Student: The target is the PpiC domain of the foldase PrsA from Streptococcus agalactiae serotype V, and the binder is an antibody Fv.

Target sequence: TPETSVQVIKLDAEDKAKSVLKDVKADGADFAKIAKEKTTATDKKVEYKFDSAGTTLPKEVMSAAFKLDKNGVSDVVSTVDSTTYKTSYYIIKVTD

Starting design: VH: EVQLQQSGPELVKPGASVKMSCKASGYSASVNEMNWVKQSHGKSLEWIGRIIAHHDIIFYNQKFKGKATLTVDKSSRTAHMELRSLTSADSALYFCVRYGLDSSDYFAYWGQGTTVTVSS VL: DILLTQSPAILSVSPGERVSFSCRASQSIGDSLHWYQQRTNGSPRLVIKYASTLESGIPSRFSGSGSGTDFTLSINSVESEDIADYYCQQDLKGLVTFGGGTKLEIK

A model of the two together, with the target as the first chain:
Amino acid sequence: TPETSVQVIKLDAEDKAKSVLKDVKADGADFAKIAKEKTTATDKKVEYKFDSAGTTLPKEVMSAAFKLDKNGVSDVVSTVDSTTYKTSYYIIKVTD
Amino acid sequence: EVQLQQSGPELVKPGASVKMSCKASGYSASVNEMNWVKQSHGKSLEWIGRIIAHHDIIFYNQKFKGKATLTVDKSSRTAHMELRSLTSADSALYFCVRYGLDSSDYFAYWGQGTTVTVSS
Amino acid sequence: DILLTQSPAILSVSPGERVSFSCRASQSIGDSLHWYQQRTNGSPRLVIKYASTLESGIPSRFSGSGSGTDFTLSINSVESEDIADYYCQQDLKGLVTFGGGTKLEIK
């Protein structure tokens, strides 16, 4: 089954996510470098591969990724933790 | 900078309800997520709850569940809190607050507060 | 719920003196402890975030330390503008709590 490769930036605030989105959509931006520098993911993981069998990424993030063409960058996608009710924000780039 | 402008003081009778507002302005000002804090006469601070309007989620401090109702009007960039069944214990200063620009763990932006006085 | 206990209730010091504010959590919260200053008739203002990180625009005489359950805010040379109430706050599991506050007075 073909796999989709993505780069993901996880952020903890809406304003920060909007700022990072502007950075990654700028001409010549290095998404992977910005992601590694900015991500708030505990494991600092940026690179993901997944297929229709799924992954540890939230459903909303996977859904946004499936709507993108190769090298496409999403808008800010947000999810809310069902236990803490804290919001996480994501920006996704499809790399393959 | 985000600025939060709250509605003016309220003098209300016991048993009534009051609805106060909090308008966001400035660069990147939104009301998609807003928290509310009560400050009692003894200056103690109590978190009331958080509304996450984009996801239709409201998370209340259990103490205020049934007392407070949080809503948002995105078109006017205004958040609201309604307090029902008011008693003298509800007399307090109420703040709307937002998380900082890069985190959802601390409150960087505070409104000026709305004073509610419940007459006996 | 995570309870935050601040002590003492009132600190009274002379200008130029060092002062320390204590906040103790009922369970470990790592470094997820934030400090606020509230002057008379003002709104709280963030001073220290994540136990020890100074907020932009706050004078360098303010510092924070601690982790786990015991946290300290310090002002190494108190000025008259520092007269205020000081609160600690945590939000580790999404339920926000504040300490009871410590009032700083200048003799």

Where is the site?

Tutor: It spans target D12 to K18, largely helical, and the strands and loop from S78 to Y89. Every structure and outcome here is predicted rather than measured. Antibody residues carry HC or LC for heavy or light chain, numbered sequentially along each; unprefixed residues are the target's.

Student: HC D102 rests against K16. What does HC D102E do?

Tutor: The score is essentially level, so the mutation is not kept. The longer acid forms a salt bridge with K16, but HC S104 loses its backbone-to-backbone hydrogen bond with D12, perhaps cancelling the gain.

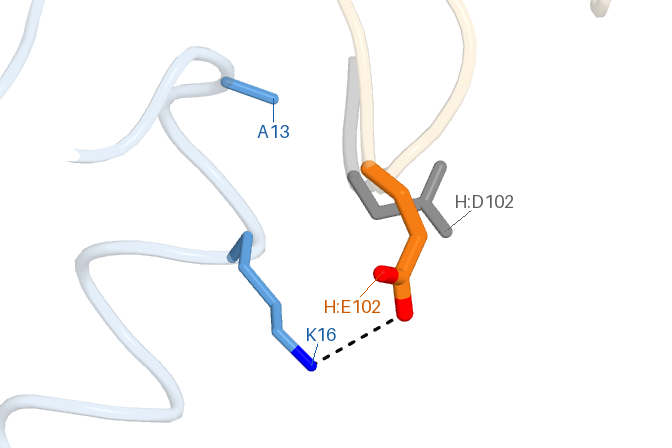
HC D102E is shown near A13 and K16, with the old side chain gray, the new one orange and target residues blue. In every panel, a dashed line is a polar contact in that particular model; the text counts only contacts that most of the models share.

Student: HC S28 hydrogen-bonds to D15, and HC D105 salt-bridges K86. What about HC S28G with HC D105N?

Tutor: That variant is inferior by the score and has no reliable pose. Losing either the hydroxyl or the charge could be responsible.

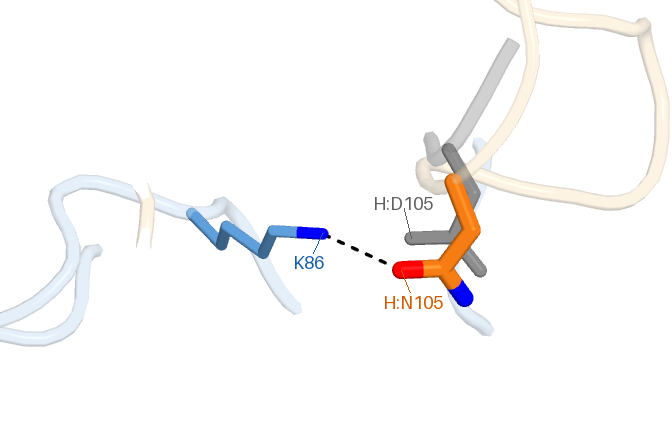
HC D105N is shown with K86.

Student: HC H54 grazes S78, while HC L101 lies against D15 and bonds to K16 through the backbone. And HC H54K plus HC L101D?

Tutor: By the score, the pair is inferior. Its placement is uncertain, so contacts cannot say why.

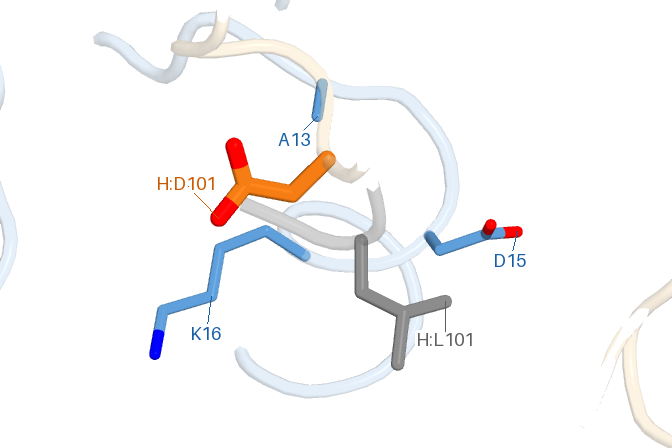
HC L101D is overlaid on the earlier pose, near A13, D15 and K16.

Student: HC I52 contacts V80, and LC G94 brushes T84 and K86. How do HC I52V and LC G94H fare?

Tutor: They are inferior by the score, without a dependable pose. Valine may reach V80 less well, or histidine may crowd the target loop.

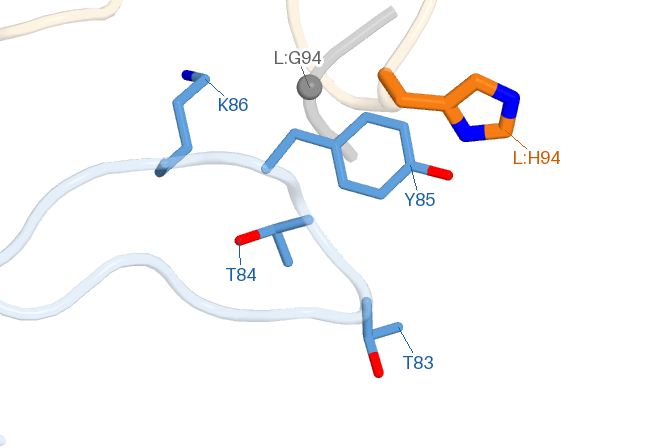
LC G94H appears beside target residues T83 to K86.

Student: HC E33 hydrogen-bonds to T87 and Y89. Suppose HC E33F joins HC L101D and HC D105N, at the positions facing D15 and K86?

Tutor: The result is far inferior by the score and cannot be placed confidently. Removing hydrogen bonds and a salt bridge together is a plausible cause.

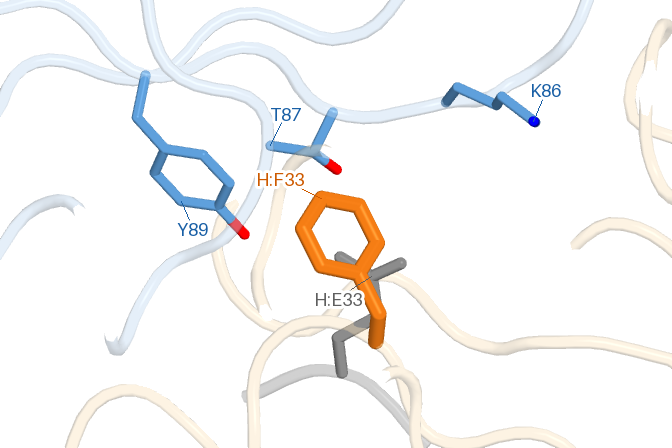
HC E33F is laid onto the earlier pose beside K86, T87 and Y89.

Student: HC D102 meets K16, HC S103 skims D12 and A13, and HC S104 bonds to D12's backbone. What of HC D102S, HC S103N and HC S104G?

Tutor: Far inferior by the score, with no trustworthy pose. The mutations may loosen this stretch of CDR-H3.

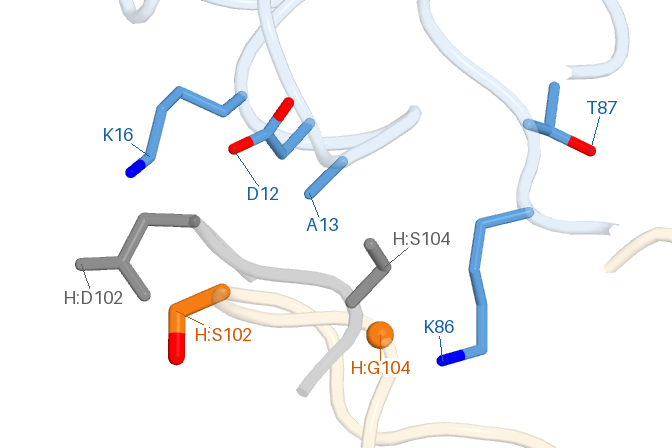
HC S104G and HC D102S are drawn with D12, A13, K16, K86 and T87.

Student: HC R50 bonds to the T84 and Y85 backbone, HC H55 engages S78 and V80, and HC F59 leans on Y85. What about HC R50F, HC H55Y and HC F59Y?

Tutor: This variant is inferior by a wide margin in score. Its geometry is unresolved, but the new rings may fail to replace the hydrogen bonds to the target backbone.

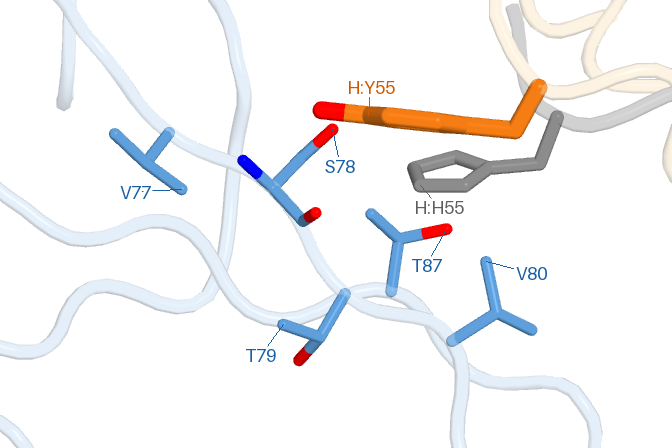
HC H55Y is superimposed on the earlier pose near S78, T79 and V80.

Student: HC L101 touches D15 and K16, HC S104 touches D12, and LC L95 has no steady contact. How about HC L101E, HC S104D and LC L95P?

Tutor: Superior by the score, this becomes the best design so far. HC D104 salt-bridges K86 while LC D91 loses that bridge, LC P95 grazes Y85, and HC W47 and HC F59 gain packing on Y85 and S82 respectively. These gains may outweigh putting acids near D12 and D15, though no single mutation can be credited.

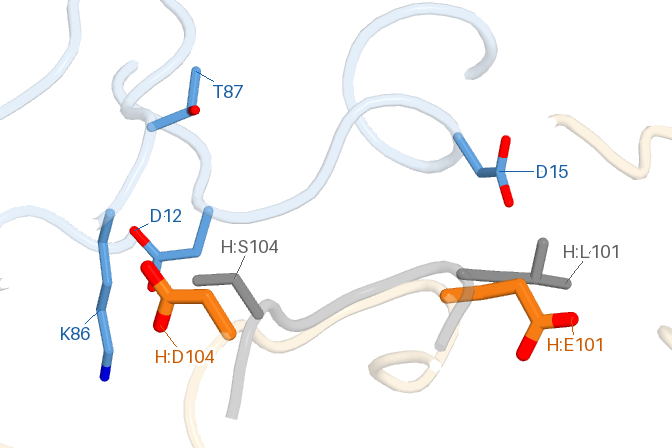
HC S104D and HC L101E are shown with D12, D15, K86 and T87.

Student: On that background, what does HC E33H do at the position bonding to T87 and Y89?

Tutor: It ties by the score and is not retained. Histidine keeps both bonds and packs against Y89. HC D104 gains contacts with D12, A13 and Y89 but loses its K86 bridge, possibly an even trade.

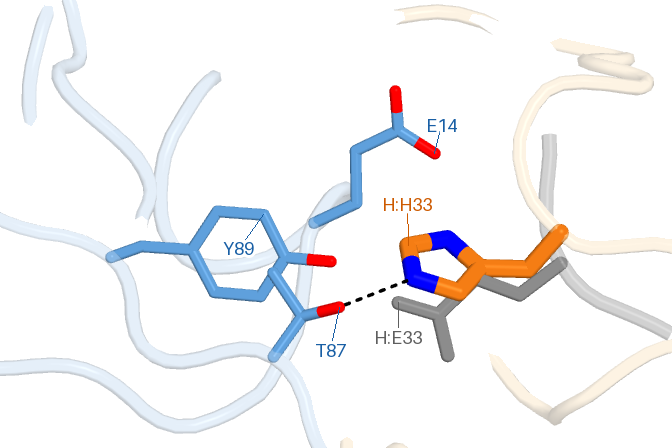
HC E33H is drawn with E14, T87 and Y89.

Student: HC N32 bonds to E14, HC E33 to T87 and Y89, and HC R50 to Y85's backbone. What follows from HC N32Y, HC E33F and HC R50W?

Tutor: A far inferior variant by the score, with no convincing pose. Three bulky aromatics probably fit poorly among these polar partners.

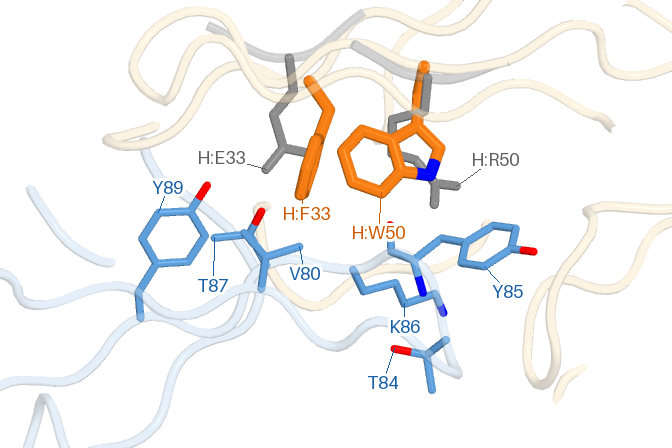
HC R50W and HC E33F are overlaid on the earlier pose, near V80, Y85, T87 and Y89.

Student: HC S28 now only brushes D15, HC I52 contacts V80, and LC D91 contacts K86. And HC S28A, HC I52T and LC D91S?

Tutor: Together they are far inferior by the score. No firm pose emerges, though a smaller, polar threonine may suit the nonpolar V80 badly.

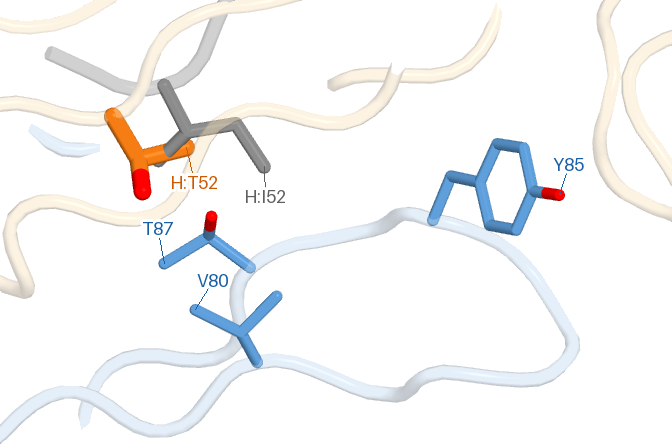
HC I52T appears with V80, Y85 and T87.

Student: HC E33 still bonds to T87 and Y89. What about HC E33T alone?

Tutor: It is superior by the score and carries forward. Threonine only skims E14 and Y89, and HC N32 loses its E14 bond. However, HC D104 gains contacts with D12, A13 and Y89, this time keeping its K86 bridge. The smaller side chain may let CDR-H3 settle more favorably.

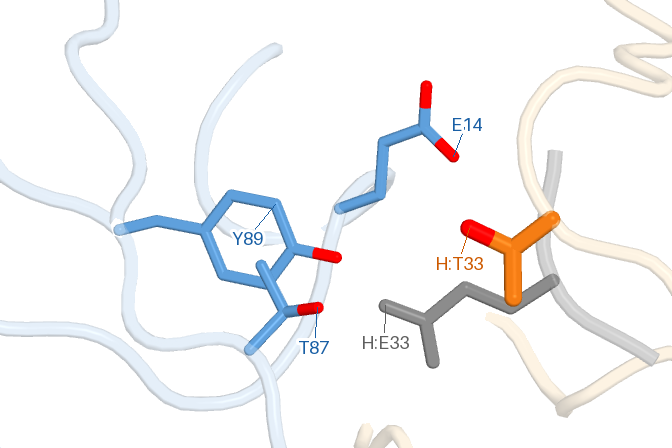
HC E33T is shown beside E14, T87 and Y89.

Student: HC H54 lightly touches S78, as HC Y99 does K86. How do HC H54D and HC Y99G fare?

Tutor: By the score they are superior, giving a new best design so far. HC D54 sits near the like-charged E14 and HC G99 has no steady contact, which explains little. Elsewhere, HC D104 loses some contacts, HC D105 and LC D91 close against K86, and LC G94 gains a backbone bond with T83. Removing the tyrosine may free space, but neither mutation is tested alone.

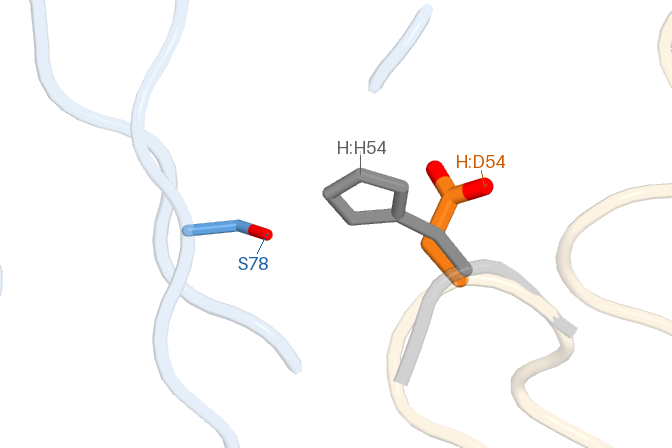
HC H54D is drawn with S78.

Student: HC S30 bonds to E14, while HC H55 bonds to S78 and contacts V80. What about HC S30R with HC H55T?

Tutor: The score puts them far inferior. Arginine salt-bridges D15, but threonine keeps only the V80 contact, and LC D91 loses its regained K86 bridge. Those losses likely outweigh the new charge pair.

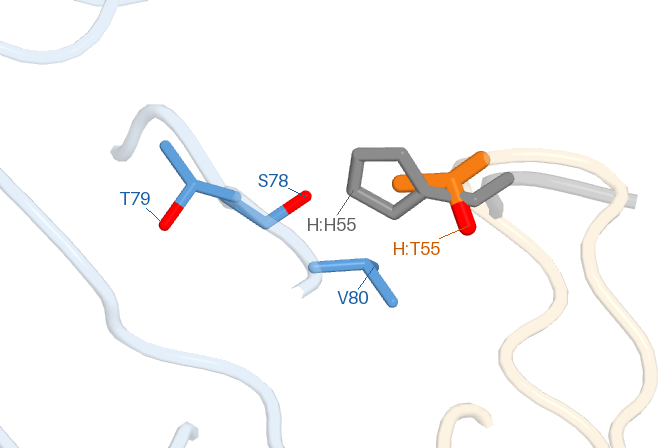
HC H55T appears beside S78, T79 and V80.

Student: HC N32 now just grazes E14, and LC D91 holds K86 by salt bridge, hydrogen bond and packing. And HC N32L with LC D91T?

Tutor: That pair is inferior by the score. Leucine packs against E14, but threonine hardly reaches K86, which seems the likelier cost.

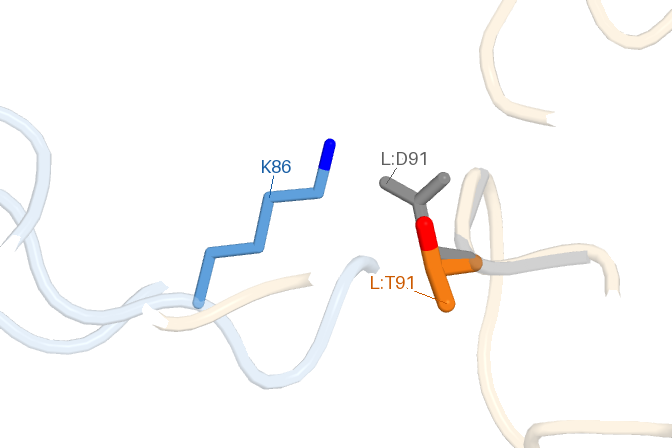
LC D91T is shown with K86.

Student: LC L92 brushes T84. What does LC L92F change?

Tutor: The score is about the same, so leucine stays. Phenylalanine also only brushes T84, suggesting that the position contributes little.

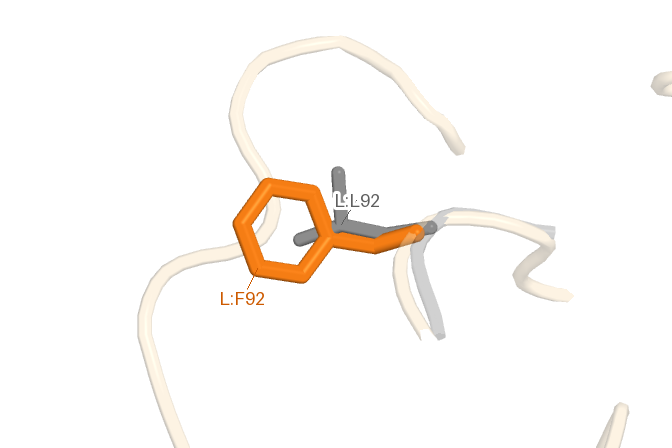
LC L92F is shown with no target residue close enough to draw.

Student: Which design is best overall?

Tutor: The one combining HC E33T, HC H54D, HC Y99G, HC L101E, HC S104D and LC L95P. It is far superior to the start by the score, with a confidently predicted interface.

Final design: VH: EVQLQQSGPELVKPGASVKMSCKASGYSASVNTMNWVKQSHGKSLEWIGRIIADHDIIFYNQKFKGKATLTVDKSSRTAHMELRSLTSADSALYFCVRGGEDSDDYFAYWGQGTTVTVSS VL: DILLTQSPAILSVSPGERVSFSCRASQSIGDSLHWYQQRTNGSPRLVIKYASTLESGIPSRFSGSGSGTDFTLSINSVESEDIADYYCQQDLKGPVTFGGGTKLEIK

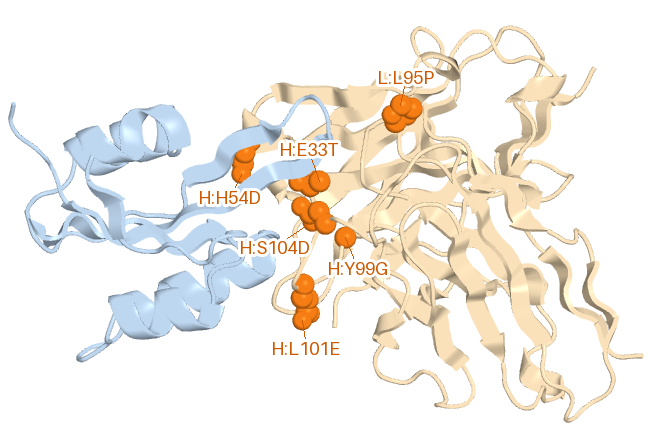
The final complex has the target in pale blue, the binder in pale orange and the changed side chains as orange spheres.

Student: So what does this target want from a binder?

Tutor: The predictions favor acids at HC D105 and LC D91 around K86, with HC R98 opposite D15. They favor nonpolar cover for V80 and Y85 from HC I52, HC I57, HC F59 and HC W47. Hydrogen bonds complete the modelled interface: HC H55 to S78, HC R50 to Y85's backbone, HC S30 to E14, and backbone links from HC E101 to K16 and LC G94 to T83.

Small threonine is preferred at HC position 33, the only gain isolated by a single mutation. The predictions disfavor removing K86's acidic partners, shrinking HC I52, or replacing several polar contacts with bulky aromatics, although those cautions all rest on combined mutations.